Designing a minibinder for a TIGR00725 family protein

The target is a TIGR00725 family protein, or possibly one domain of it, from an Armatimonadota bacterium. The binding site spans a largely hydrophobic set of strands, the helix carrying Y91 and A96, and neighbouring loops.

Target sequence: MRRRLIGVVGSSRGTEAQLRLAYEVGQLLAQRGAVLLCGGTTGVMQAAAQGAREAGGLTIGIMPGANAYESPPNEFIEIALFTGMREGRNYLIACASEGLIAIGGGYGTLSEIALGLRMGKPVVLLDSWQFHIAGEPVEVLTAHNAHEAVELLWQRLPHQP

The starting binder has 81 residues and meets the site with three helices and an N-terminal loop.

Starting binder: MKRKLTEEEIERYERIAEEMAEMMERGELSLENLPEGTTDNPGLMIALFFVLFVALRDGDEEQVQKVAAGIRKANEEAARQ

The predicted pose of the binder on its target:
Amino acid sequence: MRRRLIGVVGSSRGTEAQLRLAYEVGQLLAQRGAVLLCGGTTGVMQAAAQGAREAGGLTIGIMPGANAYESPPNEFIEIALFTGMREGRNYLIACASEGLIAIGGGYGTLSEIALGLRMGKPVVLLDSWQFHIAGEPVEVLTAHNAHEAVELLWQRLPHQP
Amino acid sequence: MKRKLTEEEIERYERIAEEMAEMMERGELSLENLPEGTTDNPGLMIALFFVLFVALRDGDEEQVQKVAAGIRKANEEAARQ
Repeated sequence: MRRRLIGVVGSSRGTEAQLRLAYEVGQLLAQRGAVLLCGGTTGVMQAAAQGAREAGGLTIGIMPGANAYESPPNEFIEIALFTGMREGRNYLIACASEGLIAIGGGYGTLSEIALGLRMGKPVVLLDSWQFHIAGEPVEVLTAHNAHEAVELLWQRLPHQP
Repeated sequence: MKRKLTEEEIERYERIAEEMAEMMERGELSLENLPEGTTDNPGLMIALFFVLFVALRDGDEEQVQKVAAGIRKANEEAARQ
């Protein structure tokens, strides 16, 4: 069975509300048969991985460190890739994902949003950044709950052959 | 002694990943046609990961299991050293 690779990006710290959103997103993605891809550490990444694993989904962590001592994966990551690329691993997440859901703020999250948009990937913002250029808002897909985020993303994913 | 990747090396691996993603989109990525720079870590691990991505997207469950097991084994051996 073909599986979509969906990135969930967000801070290694998050508010309780953001962590609940991340957990729900992970759960919903797994229920759709998608593979969850994330940076593999704490916060939003861990909550999303937990939701996906508890719903029986595959979770993949692209880690900043060269090994588990430098960047231990959270307990909900099934397969870890140790890159040693530090923040440069965000490029791999954006490249590999067919679409991205960004939860909360932080500059690592901002960089992954920007990379995904530049690469032409669908990116859905959930309790995350808002963008303006010279005072004018920039349109980016925005959701107000986990179900809407996943639904908006699915409407934008490339057709499977 | 392990050395950190330089900024130039990280940028190179970013370009390698972008090239592999494009090859994946075209259905051209395989172990036989990997880009240069994928024979040593992290290049090799990145390449194995993209091969895993192809297998997942193609629904090739035997390949998924083989590649995932290989990645886990490599991670375990690295942790012992």

All structures and binding outcomes here come from computation, not experiment. Each step edits the parent sequence, meaning the best binder so far, and is judged against it.

1. Problem: Binder R57, in helix 2, forms a salt bridge with target E98. What does R57Y do? Solution: By the model, the variant is much less likely to bind, and the edit is dropped. The tyrosine lies against target R2, while binder A17 and F53 lose target L92 and A96, respectively. A neutral ring cannot replace the charge pair, and it probably disturbs the surrounding fit too.

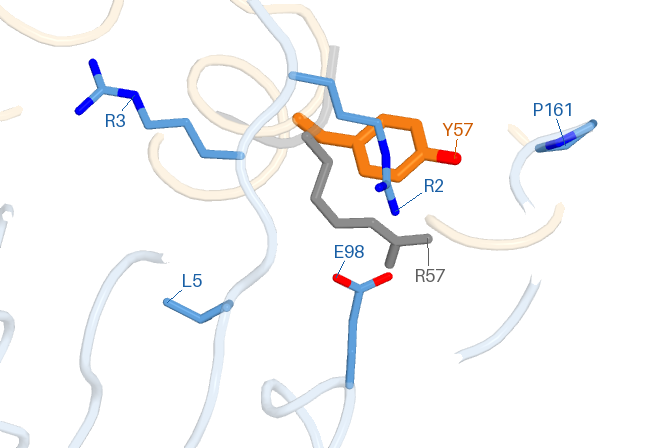
R57Y near target R2, R3, L5 and E98, with the old side chain gray, the new one orange and target residues blue. Dashes in these pictures mark polar contacts in a single prediction; a bond that most other predictions lack is treated as absent in the text.

2. Problem: Binder F49, in helix 2, rests on target L37, I60, I62 and L81. How does F49L fare? Solution: The model finds it more likely to bind, so it becomes the parent sequence. Leucine keeps target I62 and L81 and adds A96, while binder F50 gains target C95 and binder A17 loses target L92. A smaller side chain that is still hydrophobic may let the helix settle better against this aliphatic surface.

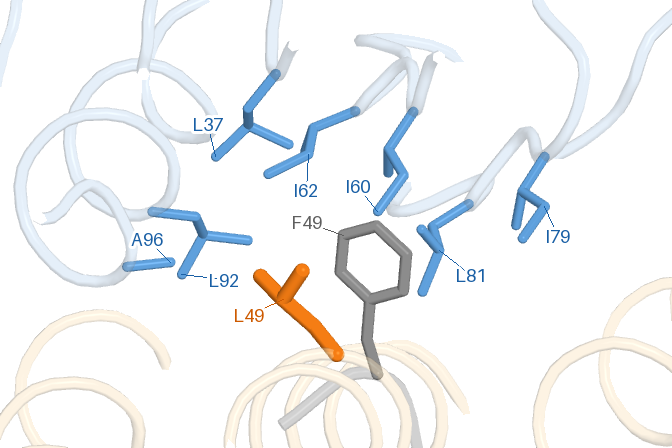
F49L among target L37, I60, I62, L81 and A96.

3. Problem: Binder L5, in the N-terminal loop, touches target M85 and hydrogen-bonds through its backbone to target R86. What follows from L5Q? Solution: Binding is predicted to be less likely, and leucine stays. Glutamine still meets M85, but bonds to the backbone of target G84 instead of to R86. Binder A17 gains target Y91, yet binder E7 loses its salt bridge to R86 and binder I10 leaves M85. The polar replacement seems to hold this segment less well against the target loop.

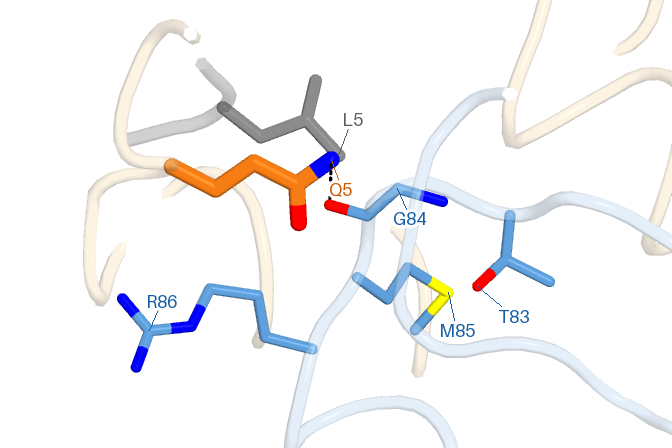
L5Q beside target G84, M85 and R86.

4. Problem: Binder L5 holds target M85 and R86, binder E7 in helix 1 pairs with R86, and binder F50 in helix 2 covers target C95 and A96. What happens with L5I/E7A/F50W? Solution: The model rates the combination much less likely to bind, and it is discarded. None of the new residues keeps a stable target contact, and binder I10 loses M85. Altered branching, a missing charge or a bulkier ring could each contribute; this step cannot separate them.

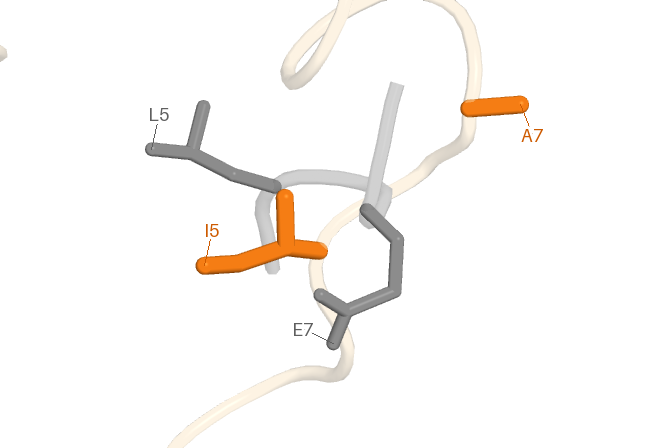
L5I and E7A, with the old binder overlaid on the new pose and no target residue near enough to draw.

5. Problem: Binder M1, at the tip of the N-terminal loop, touches target A66. What is the effect of M1R? Solution: Predicted binding becomes much less likely, so methionine remains. Arginine only grazes target E70. Binder M45 gains target T83 and binder G59 makes a backbone bond with target M1, but binder L5 and E7 lose their bonds to target R86, and binder I10 loses target M85. The added charge may draw the N-terminal segment out of position.

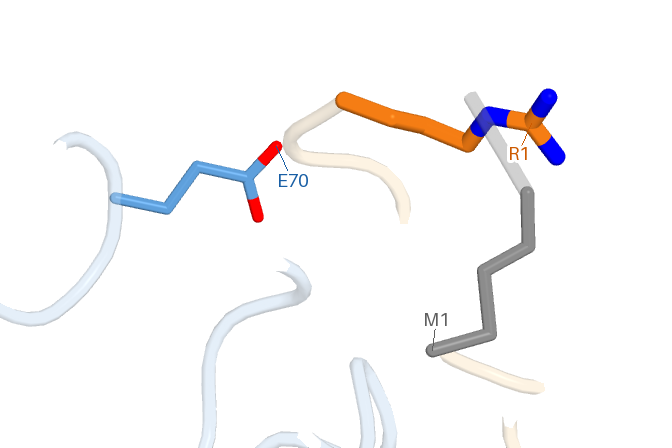
M1R near target E70, with the old binder overlaid on the new pose.

6. Problem: Binder P42 begins helix 2 and lies on target T83 and M85. How does P42A compare? Solution: It is less likely to bind, by the model, and is not kept. Alanine merely brushes T83. Proline's ring probably supplies extra packing surface, and its rigidity may also help define the start of the helix.

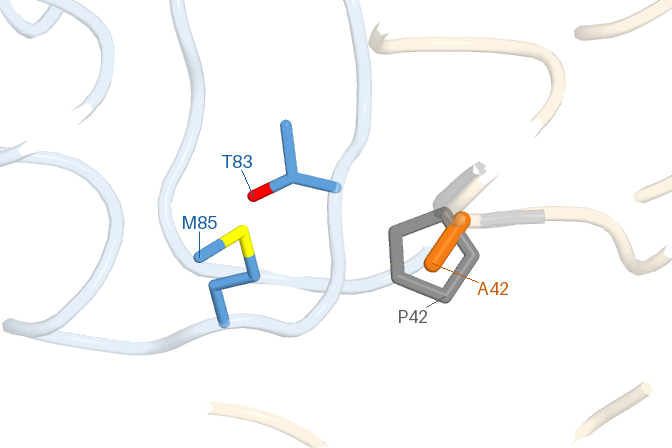
P42A next to target T83 and M85.

7. Problem: Binder N75, in helix 3, hydrogen-bonds to the backbone of target A80 and touches target F82. What comes of N75R? Solution: The model makes binding much less likely, and asparagine is retained. No reliable bound arrangement emerges, so the new contacts are unknown. A short amide plausibly meets the strand's backbone at a distance that a long, charged arginine cannot match.

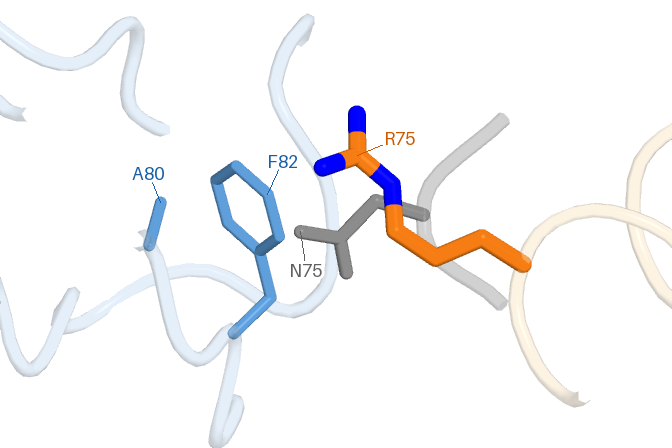
N75R by target A80 and F82, with the variant overlaid on the earlier design's pose.

8. Problem: Binder L5 still contacts target M85 and R86. What does L5G do? Solution: This variant is computed to be less likely to bind and is set aside. Glycine has no lasting target contact, and binder E7 loses R86, although binder A17 gains target Y91. Together with L5Q, this suggests that leucine's hydrophobic bulk helps position the backbone and the nearby salt bridge.

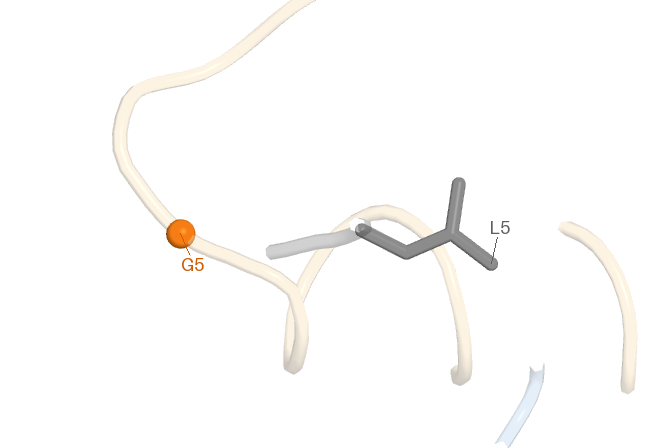
L5G, with the old binder overlaid on the new pose and no target residue within drawing range.

9. Problem: Binder M1 sits against target A66. What about M1L? Solution: By the model, binding is about as likely as before, and the parent sequence stands. Leucine makes no persistent target contact, so the A66 contact appears dispensable. The setback with M1R therefore more likely reflects what arginine introduces than what methionine provides.

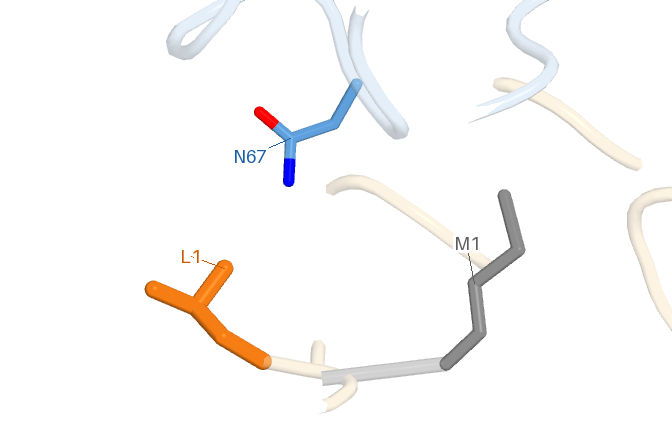
M1L near target N67, with the old binder overlaid on the new pose.

10. Problem: Binder M1 touches target A66, and binder Y13 in helix 1 touches target M85. Binder L56 in helix 2 lies on target R3 and V35 and shares a backbone hydrogen bond with R3. How does M1S/Y13I/L56W fare? Solution: It is much less likely to bind, by the model, and none of the edits is kept. The binder cannot be placed with confidence. Tryptophan might crowd the backbone pairing, or isoleucine might cover M85 poorly, but no single edit can be blamed.

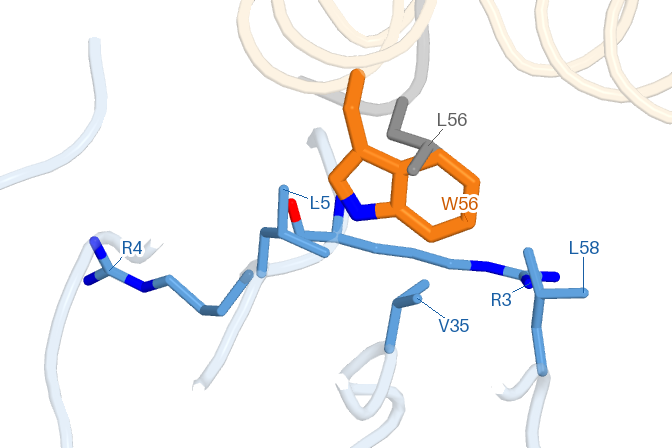
L56W amid target R3, L5, V35 and L58.

11. Problem: Binder F53, in helix 2, contacts target L5, A96 and E98. What results from F53V? Solution: Binding becomes more likely in the model, and the edit joins the parent sequence. Valine touches only target L5, which binder L56 now reaches too. Removing the rigid ring may let the helix seat more comfortably, even though this position makes fewer contacts.

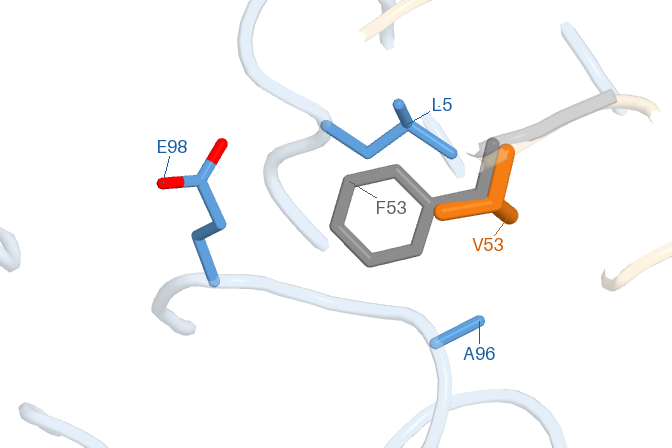
F53V with target L5, A96 and E98.

12. Problem: Binder E18, in helix 1, lies on target Y91 and forms a salt bridge with target R118. Binder N41, in a loop, and binder V51, in helix 2, have no regular target partners. What does E18D/N41G/V51L do? Solution: The model judges it more likely to bind, and all three edits carry forward. Aspartate gives up R118 but stays against Y91 and hydrogen-bonds to it; G41 and L51 remain without stable target contacts. Binder L52 gains target I60, while binder P42 loses target T83 and M85. The shorter acid may suit Y91, or the other edits may adjust the binder's shape; their contributions are unresolved.

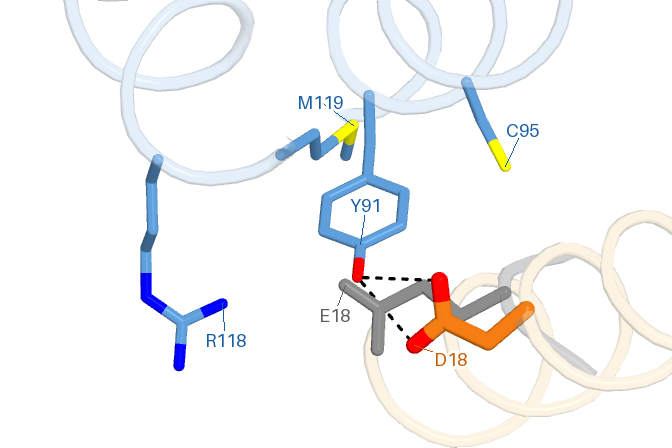
E18D near target Y91, C95 and R118.

13. Problem: Binder T39 lies in the loop before helix 2, with no consistent target contact. What is the effect of T39E? Solution: The predicted likelihood of binding is essentially unchanged, so threonine stays. Glutamate also finds no partner, although binder P42 regains target T83. The added charge probably sits too far from the target to matter.

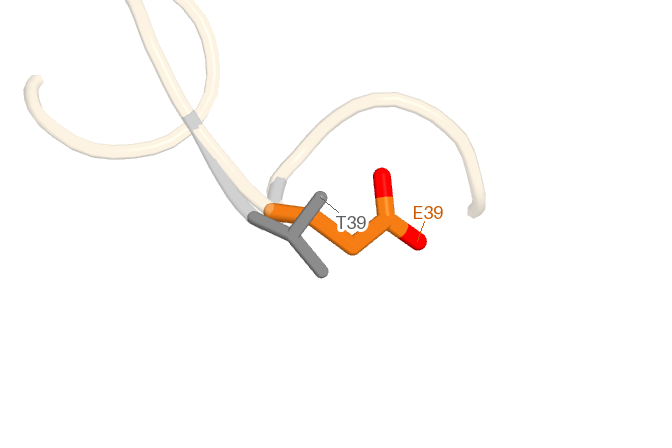
T39E, with no target residue close enough to show.

14. Problem: Binder V53 touches target L5. How does V53R compare? Solution: The model finds it about equally likely to bind, and valine is kept. Arginine contacts target L5 and E98 and hydrogen-bonds to the backbone of target A96, but approaches the positive target K121. Binder L56 trades target L5 and L58 for R3, and binder L52 loses target I79. Gains and losses may cancel. Since a long, flexible chain is tolerated, phenylalanine's drawback was probably shape rather than size alone.

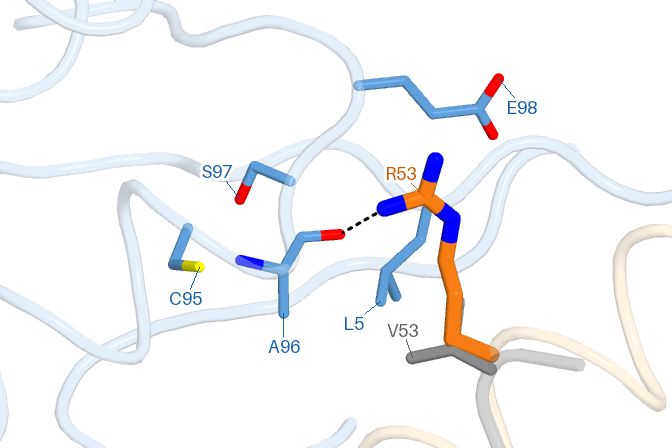
V53R beside target L5, A96 and E98.

15. Problem: Binder I16, in helix 1, has no steady partner on the target. What follows from I16L? Solution: Binding is neither more nor less likely to any clear degree, by the model, and isoleucine remains. Leucine also stays off the target, and binder L56 loses target L5 and L58. The contacts do not explain why that loss costs so little.

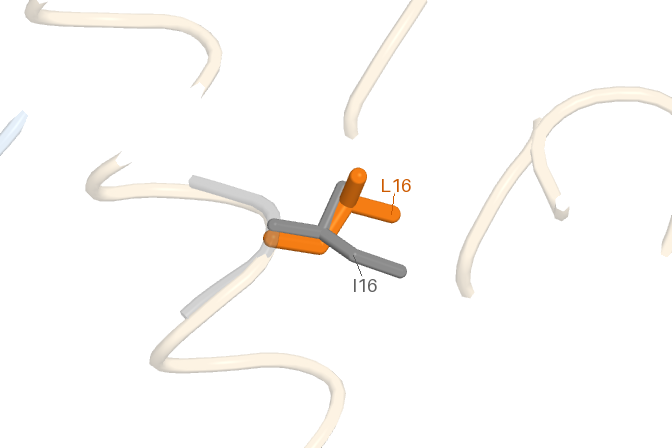
I16L, with no target residue near enough to appear.

The best design is the parent sequence from step 12, carrying E18D/N41G/F49L/V51L/F53V. By the model, it is much more likely to bind than the start, and its interface is predicted with confidence.

Final binder: MKRKLTEEEIERYERIADEMAEMMERGELSLENLPEGTTDGPGLMIALLFLLVVALRDGDEEQVQKVAAGIRKANEEAARQ

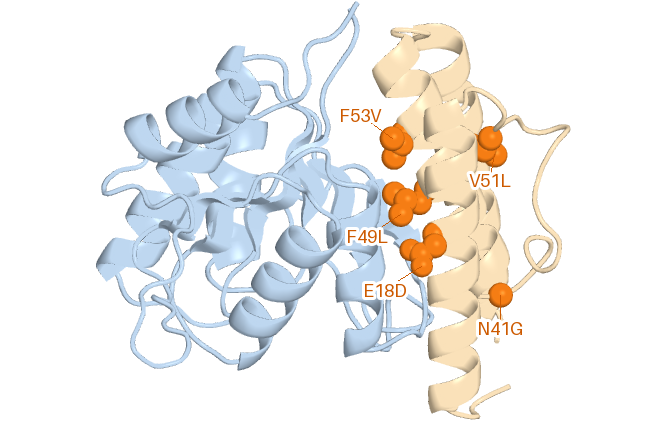
The final complex, with the target pale blue, the binder pale orange and side chains that differ from the start as orange spheres.

The predictions favor a hydrophobic face on binder helix 2. Its M45, I46, L49, F50, L52, V53 and L56 cover the target's strands and its L92, C95 and A96. Leucine at 49 and valine at 53 are preferred to phenylalanine, and arginine is tolerated at 53. Tryptophan at 50 or 56 warrants caution, although each appears only alongside other edits.

Around that face, the predictions favor binder L5, backed by I10 and Y13, against target M85, and an asparagine at binder 75 for the backbone of target A80. Binder D18 bonds to target Y91, and binder E61 pairs with target R3. Proline is preferred to alanine at binder 42, and arginine to tyrosine at 57, even though the final design lacks the P42 contacts and the R57 salt bridge. The choices to avoid in the binder are arginine at 1 or 75, tyrosine at 57, alanine at 42, and glutamine or glycine at 5.